# Side-chain substitutions in a minibinder against a Kiloniella Rap1a protein

The target was a Rap1a immunity protein domain-containing protein from Kiloniella.

Target sequence: MKYCIALIFVFFCSKAFSTEINNGNELYHACNTEQEDCDRHIQAVYDTLEYRELICPPRSVTSKEVRDILVKKLSENPKTRHKPSIELLMGWLLKLFPCQ

Starting binder sequence: MKIQLTENLTLESGVEEIDGEPYMVLTLRYLKTGEEKIFYANSPEPLLDYAKEAAEFYKEKSGEEIDLEELAMSFMAAFVNFLIIVNAYEKANQ

Modelled complex:
């Protein structure tokens, strides 16, 4: 009986592990159910673009504001969400925070 | 990372080490014939030229045009994915 409970718990823990995020639908799902995975994915793209000076956000912009904008973009564009998540995020971030 | 560019054209990215440096390796594949074109990059500078070559490759094989701006965006997205991988590797080895 102890081992049956442990097996069930391990199975549920495995389902609770991170969701792979490759396209916009998977990202949008994560943003609605797996907040830490959503934040990590968005932040990785954002930080990479900013560090490489591909985007130029104002100093006043917070991570929360960026996340909320991008999640809204995902919700508003269901027909394009099949595209790679990085491509969608990059396309929106380049328009939101151009360098000039 | 694997991107479906058109019904019959895919772009797949990977990482290779060349002379001790990480490079993005892009494999463009025309699905009807299996013909491939391979690109290497460790910077964003060649990506627009690569996208132009990819558009020419697709035109030659399929007779169809492809939106160059969308193609260049897909190449840049693959490069951003490569940078995320490289940055994560460098952080883990500090």
């Amino acid at each position: 009986m102890k081992y049956c409970i442990a097996l069930i718990f391990v199975f549920f823990c495995s389902k609770a592990f991170s969701t792979e995020i490759n396209n916009g639908n998977e990202l949008y799902h994560a943003c609605n159910t797996e907040q830490e995975d959503c934040d990590r994915h968005i932040q990785a793209v954002y930080d990479t673009l900013e560090y490489r000076e591909l985007i130029c956000p104002p100093r006043s912009v917070t991570s929360k504001e960026v996340r909320d904008i991008l999640v809204k973009k995902l919700s508003e564009n269901p027909k394009t969400r099949h595209k790679p998540s990085i491509e969608l995020l990059m396309g929106w971030l380049l328009k939101l925070f151009p360098c000039q | 990372m694997k991107i479906q560019l058109t019904e019959n054209l895919t772009l797949e990215s990977g990482v290779e080490e060349i002379d001790g440096e990480p490079y993005m390796v892009l494999t463009l594949r025309y699905l009807k014939t299996g013909e491939e074109k391979i690109f290497y990059a460790n910077s964003p500078e060649p990506l627009l030229d690569y996208a132009k070559e990819a558009a020419e490759f697709y035109k030659e094989k399929s007779g169809e045009e492809i939106d160059l701006e969308e193609l260049a965006m897909s190449f840049m997205a693959a490069f951003v994915n490569f940078l995320i991988i490289v940055n994560a590797y460098e952080k883990a080895n500090q």

All structures and binding effects were computed, not measured.

## 1. A77M/N87Q

Both substitutions lay in binder helix 2, where A77 rested against target I86 and E87, and N87 grazed target T48 and R52. The variant was predicted to bind far more weakly than its parent, the starting sequence, and was discarded. No reliable complex emerged. Methionine may have been too long for a close-fitting alanine site, although N87Q could also have contributed.

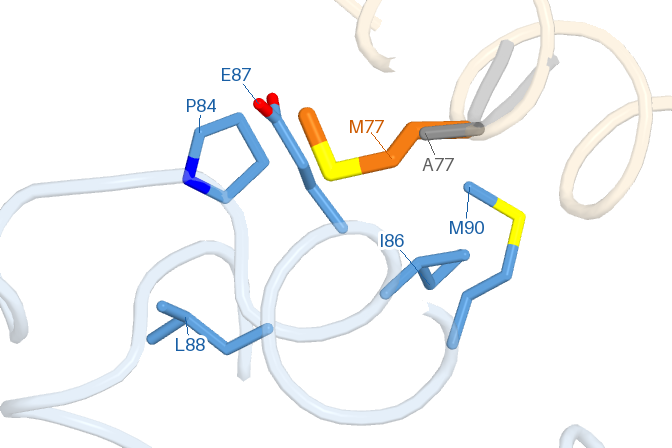
A77M overlaid on the parent's pose near target I86, E87 and M90, with the old side chain gray, the new one orange and target residues blue. Only one of the repeated predictions is pictured each time, with dashes for its possible hydrogen bonds; the text follows the consensus of the predictions, so the two can differ.

## 2. V80L/I84M

In the same helix, V80 contacted target L49 and I86, while I84 met target A44, V45 and T48. Predicted binding went down, and the parent was kept. L80 additionally reached target T48 and M90, and M84 reached I86, but binder A77 lost its contact with I86. Both substitutions removed a β-branched side chain, so shape may have mattered more than reach.

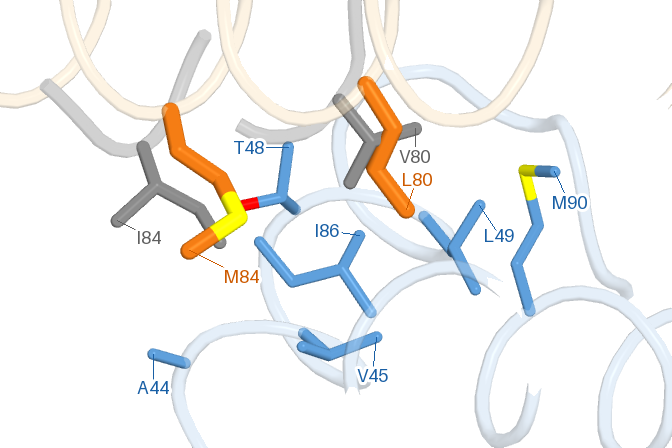
V80L and I84M with target A44, V45, T48, L49, I86 and M90.

## 3. V15I/V80I/N81H

Binder V15, in strand 2, had no persistent target contact. V80 lay against target L49 and I86, and N81 against I86. Computed affinity turned out higher, and this design became the parent. I80 added target T48 to the valine's contacts, H81 stayed on I86, and I15 remained outside the interface. Isoleucine plausibly filled more space while keeping the β-branch, but its effect was not isolated.

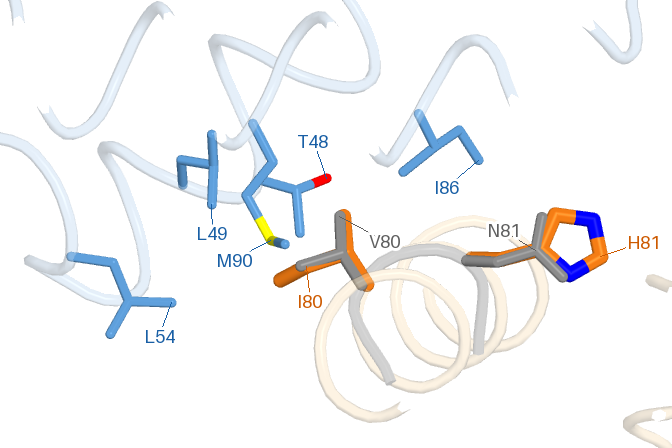
V80I and N81H with target T48, L49, L54, I86 and M90.

## 4. M1I/S74K/I84N

M1, in binder strand 1, touched target P84. In helix 2, S74 hydrogen-bonded to target E87, and I84 contacted target A44 and V45. The substitutions greatly reduced predicted binding and were dropped. The complex could not be modelled with confidence. Asparagine would bring a polar amide to a nonpolar patch, and lysine, despite its complementary charge, might not reproduce serine's short hydrogen bond.

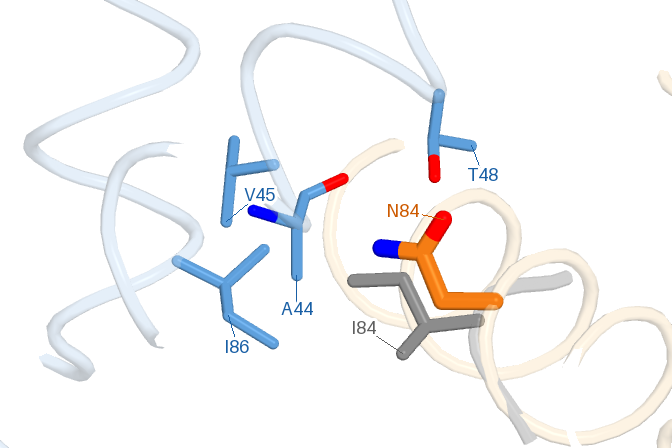
I84N overlaid on the parent's pose near target A44, V45, T48 and I86.

## 5. I3R/I84L

Binder I3, in strand 1, lay against target P84, and binder I84 against target A44 and V45. This variant was predicted to be a much weaker binder, so the parent stood. Its placement on the target was uncertain. Arginine would put a charge beside a nonpolar proline ring, while leucine would shift the branch point at position 84. Either could have disturbed the fit.

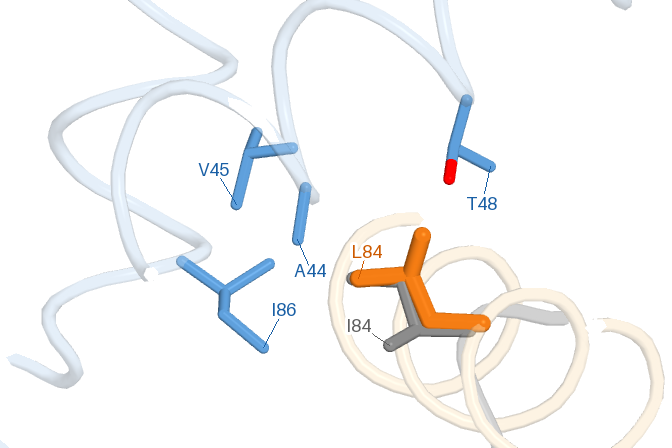
I84L overlaid on the parent's pose near target A44, V45, T48 and I86.

## 6. F39W/P44I

Neither F39, in binder strand 4, nor P44, in a binder loop, made lasting contact with the target. Predicted binding went up, and both substitutions were carried forward. I44 now touched L54 in a target loop, whereas W39 stayed clear of the interface. The added hydrophobic contact was the likeliest explanation, although tryptophan or the removal of proline could have acted through the binder's fold.

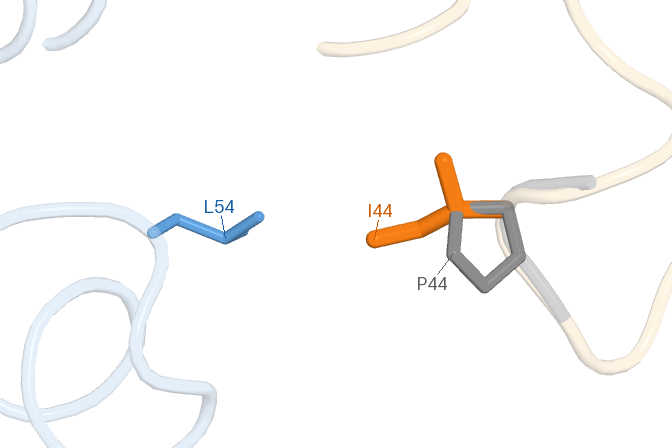
P44I with target L54.

## 7. M73F/L83F/I84L

Along binder helix 2, M73 contacted target M90 and L94, L83 contacted T48 and R52, and I84 contacted A44, V45 and T48. Computed affinity turned out far lower, and the parent was retained. No dependable binding arrangement was found. Rigid aromatic rings may have fitted poorly where aliphatic chains had lain, though the change at position 84 was also suspect.

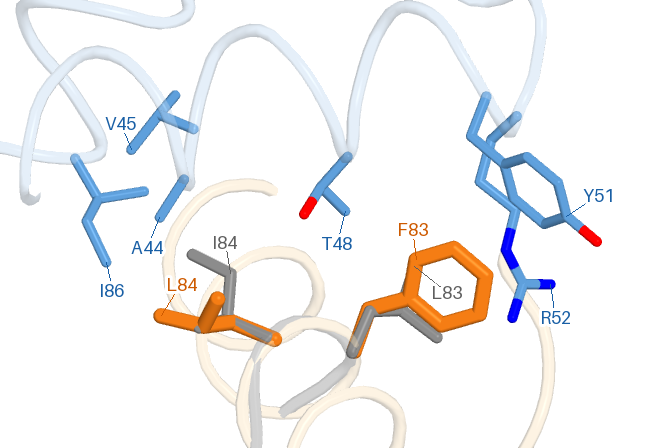
L83F and I84L overlaid on the parent's pose near target A44, V45, T48, Y51, R52 and I86.

## 8. A77R/I80V

Binder A77 sat against target I86 and E87, and I80 spanned target T48, L49 and I86. The pair sharply reduced predicted binding and was rejected. The model did not settle on a complex. Valine had been tolerated at position 80 in the starting sequence, which pointed to arginine as the larger problem. As in design 1, a long side chain probably lacked room at position 77.

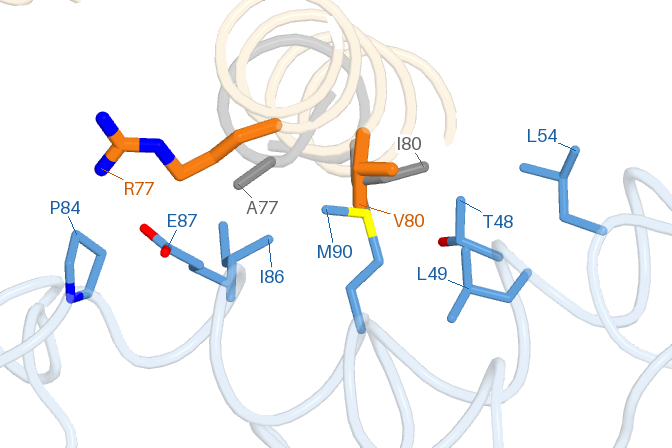
A77R and I80V overlaid on the parent's pose near target T48, L49, I86, E87 and M90.

## 9. E70Q/M73Y/L83I

In helix 2, binder E70 brushed target E87, M73 contacted target M90 and L94, and L83 met target T48 and R52. The variant was expected to bind much more weakly and was set aside. Q70 and I83 kept their predecessors' contacts. Y73 lay against target E87, M90 and G91 and hydrogen-bonded to the backbone of E87 and G91, but missed L94. Binder A77 exchanged target I86 for M90. The hydrogen bonds apparently did not compensate for the altered hydrophobic packing.

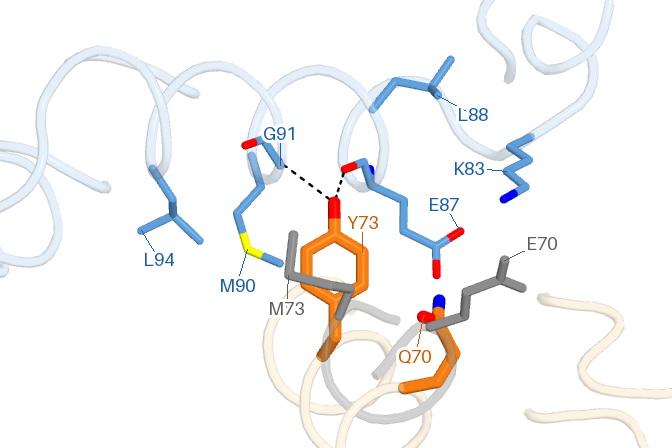
E70Q and M73Y with target K83, E87, M90, G91 and L94.

## 10. E70D/M73F/M76G

Binder E70 made only glancing contact with target E87. M73 and M76 both lay against target M90, with M73 also reaching L94. Predicted binding was down steeply, leaving the parent in place. No credible complex was obtained. Glycine removed a hydrophobic side chain and tends to destabilize helices, while phenylalanine may have conformed to the target less readily than methionine.

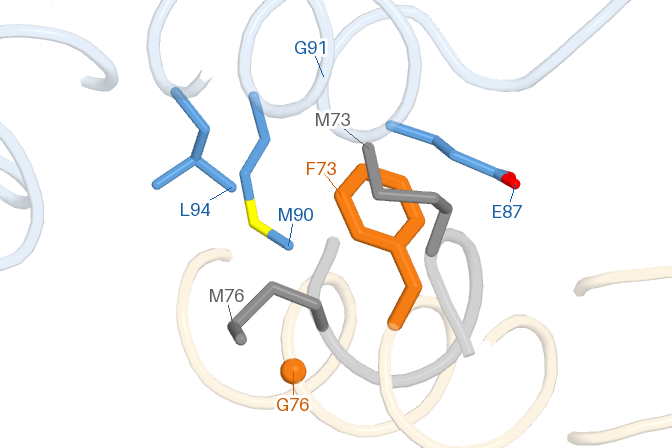
M73F and M76G with target E87, M90, G91 and L94.

## 11. M76L/L83M/I84L

Binder M76 touched target M90, L83 touched T48 and R52, and I84 touched A44, V45 and T48. Modelled affinity turned out far lower, and none of the substitutions was kept. L76 retained M90, and binder A77 gained contact with it. However, M83 lost target T48, and L84 traded target V45 for I86. All three residues remained hydrophobic, suggesting that this surface was sensitive to side-chain shape.

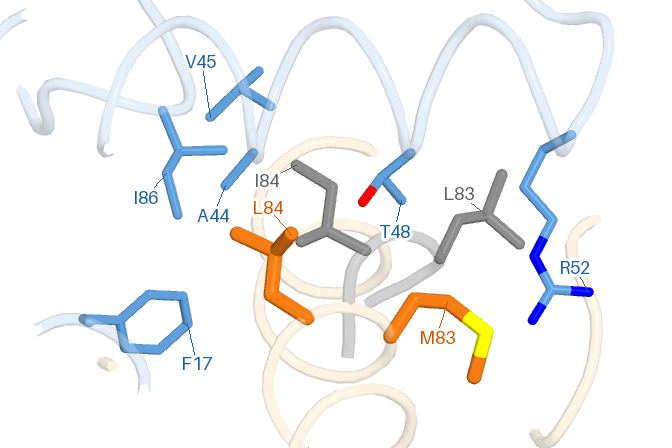
L83M and I84L with target F17, A44, V45, T48, R52 and I86.

## 12. E21R/E70D

E21, in binder strand 3, had no regular target contact, and binder E70 only skimmed target E87. The substitutions left predicted binding essentially unchanged and were not adopted. R21 stayed outside the interface, and D70 remained marginal to it, which probably explained the tolerance. This also made E70D an unlikely cause of the decline in design 10.

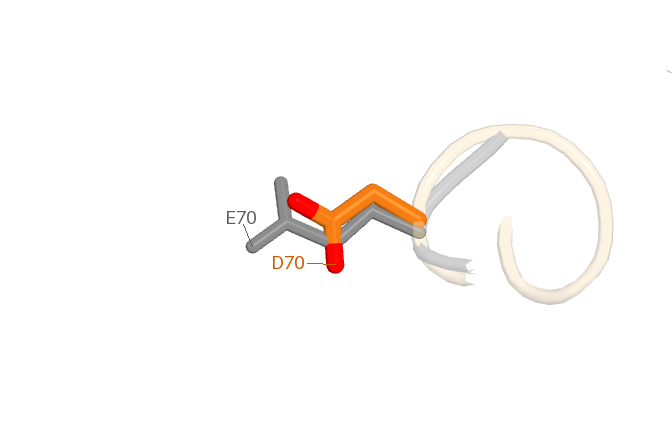
E70D, with the parent overlaid on the new pose and no target residue close enough to be drawn.

## 13. T10E/I80V

T10, in binder strand 2, lay outside the interface, whereas I80 contacted target T48, L49 and I86. The variant was predicted to be the weaker binder, and the parent was kept. V80 held only I86, and binder M1 lost target P84. Since E10 made no persistent contact, the shorter side chain at position 80 was the probable cause, consistent with design 3.

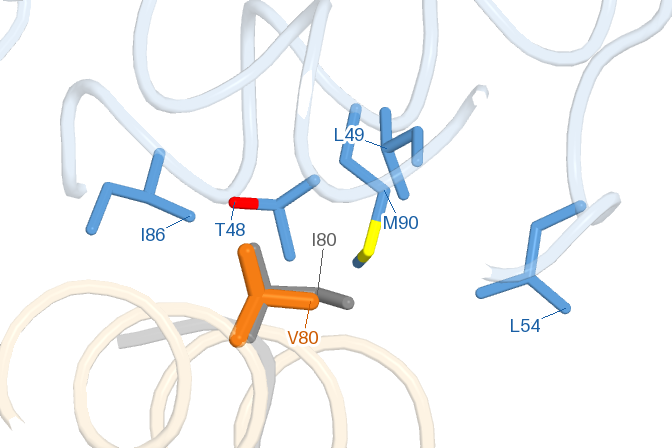
I80V with target T48, L49, L54, I86 and M90.

## 14. S74T/I80L/I84V

Binder S74 hydrogen-bonded to target E87, I80 contacted target T48, L49 and I86, and I84 contacted target A44, V45 and T48. Predicted binding fell a long way, and the design was discarded. T74 preserved the hydrogen bond, L80 added target M90, and V84 exchanged target V45 for F17. Elsewhere, binder H81 reached F17, binder N87 hydrogen-bonded to target R52, binder M1 moved from target P84 to I86, and binder A77 lost I86. These scattered changes suggested that the binder had shifted into a poorer fit.

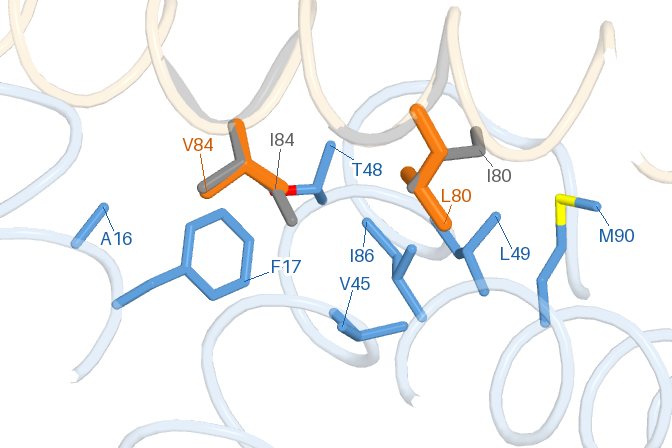
I80L and I84V near target F17, V45, T48, L49, I86 and M90, with the parent overlaid on the new pose.

## 15. M1F/A77M/L83F

Binder M1 rested on target P84, A77 on I86 and E87, and L83 on T48 and R52. Computed affinity turned out much lower, so the parent remained. The binder could not be placed reliably. Each substitution added bulk at an existing contact, making crowding a plausible cause. A77M and L83F had also accompanied large predicted losses in designs 1 and 7, respectively.

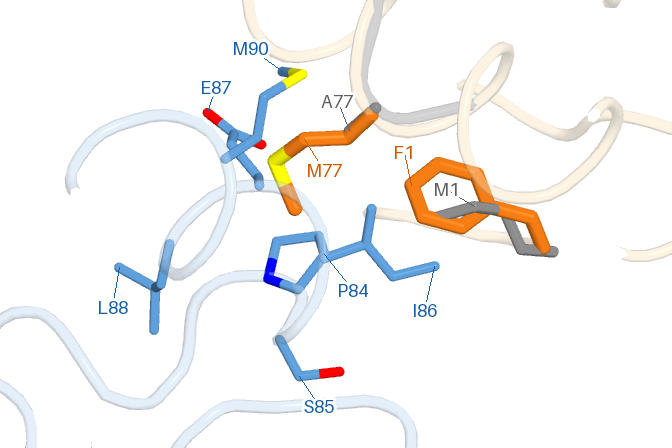
M1F and A77M overlaid on the parent's pose near target P84, S85, I86, E87 and M90.

## 16. I3F/E70Y/L83Y

Binder I3 contacted target P84, E70 lightly touched target E87, and L83 lay against target T48 and R52. The substitutions strongly reduced predicted binding and were abandoned. No well-defined complex resulted. An aromatic ring at position 83 may again have been too bulky, although the other new rings could equally have interfered.

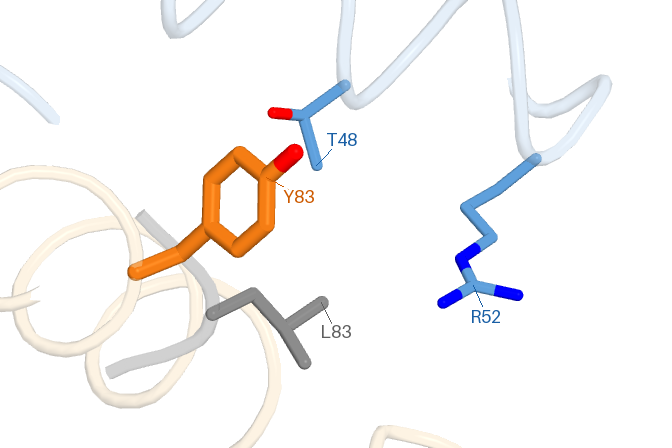
L83Y with target T48 and R52.

## 17. Y23W/L48E

Binder Y23, in strand 3, and binder L48, in helix 1, both lacked stable target contacts. The variant was predicted to bind neither more strongly nor more weakly, and the parent was retained. Both new residues stayed outside the interface. Binder E70 formed a salt bridge with target K83 without evident benefit, perhaps because such peripheral ion pairs compete with water.

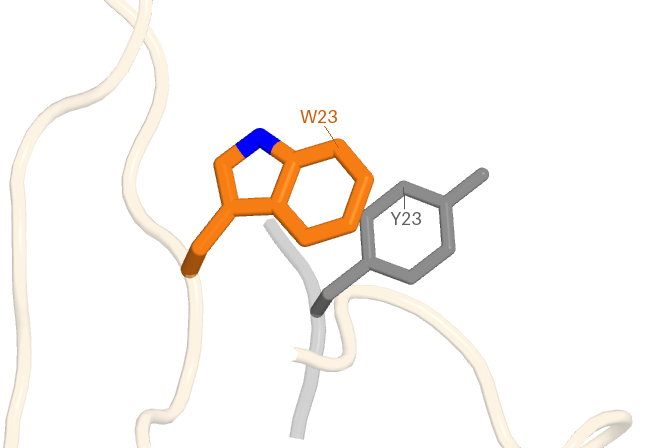
Y23W, with no target residue close enough to be drawn.

## 18. E21R/A72L/L83D

Binder E21, in strand 3, and A72, in helix 2, made no sustained target contact, while L83 lay against target T48 and R52. Predicted binding went up, and all three substitutions were adopted. D83 kept T48 and formed a salt bridge with R52, which binder F79 now contacted as well. R21 and L72 remained outside the interface, and E21R had appeared neutral in design 12. Pairing a short acidic side chain with the arginine was therefore the likeliest source of the gain, though A72L could have contributed indirectly.

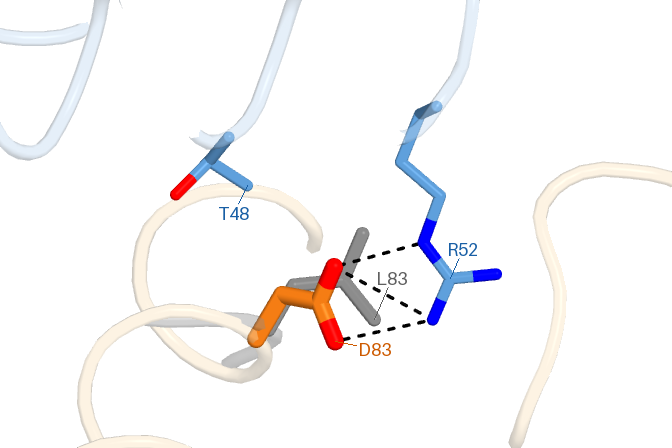
L83D with target T48 and R52.

## Final design and target preferences

Design 18 was the best overall, carrying V15I/E21R/F39W/P44I/A72L/V80I/N81H/L83D. It was predicted to bind far more strongly than the starting sequence, with a confidently modelled interface.

Final binder sequence: MKIQLTENLTLESGIEEIDGRPYMVLTLRYLKTGEEKIWYANSIEPLLDYAKEAAEFYKEKSGEEIDLEELLMSFMAAFIHFDIIVNAYEKANQ

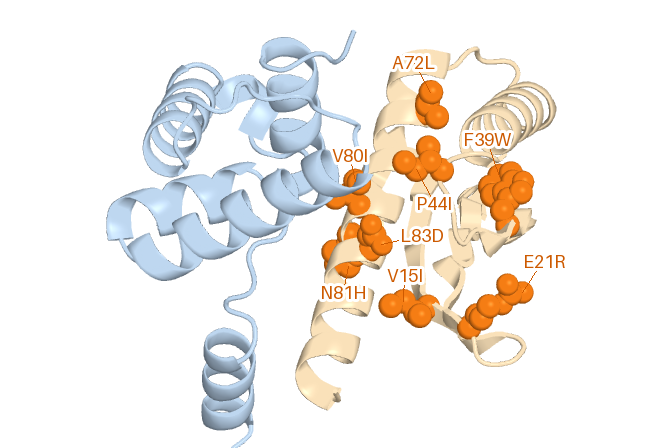
The whole final complex, with the target pale blue, the binder pale orange and side chains differing from the start shown as orange spheres.

The predictions favored a closely fitted, mostly hydrophobic face on binder helix 2. Isoleucine was preferred at position 80, against target T48, L49 and I86, and at position 84, against A44, V45 and T48. Small A77 suited target I86 and E87, with H81 also contacting I86. Flexible M73 and M76 covered target M90, extending to L94 and L54, respectively. Outside the helix, nonpolar M1 and I3 met target P84, and I44 met target L54.

The favored polar partners were short. Binder S74 hydrogen-bonded to target E87, and binder D83 paired with target R52, which was also flanked by binder F79.

Because substitutions were always combined, individual assignments remained inferences. The predictions nevertheless argued against long side chains at binder position 77, aromatic rings at 73 or 83, and loss of the side chain at 76. They also disfavored replacing either isoleucine at 80 or 84, even with a similar hydrophobic residue that reached more of the target.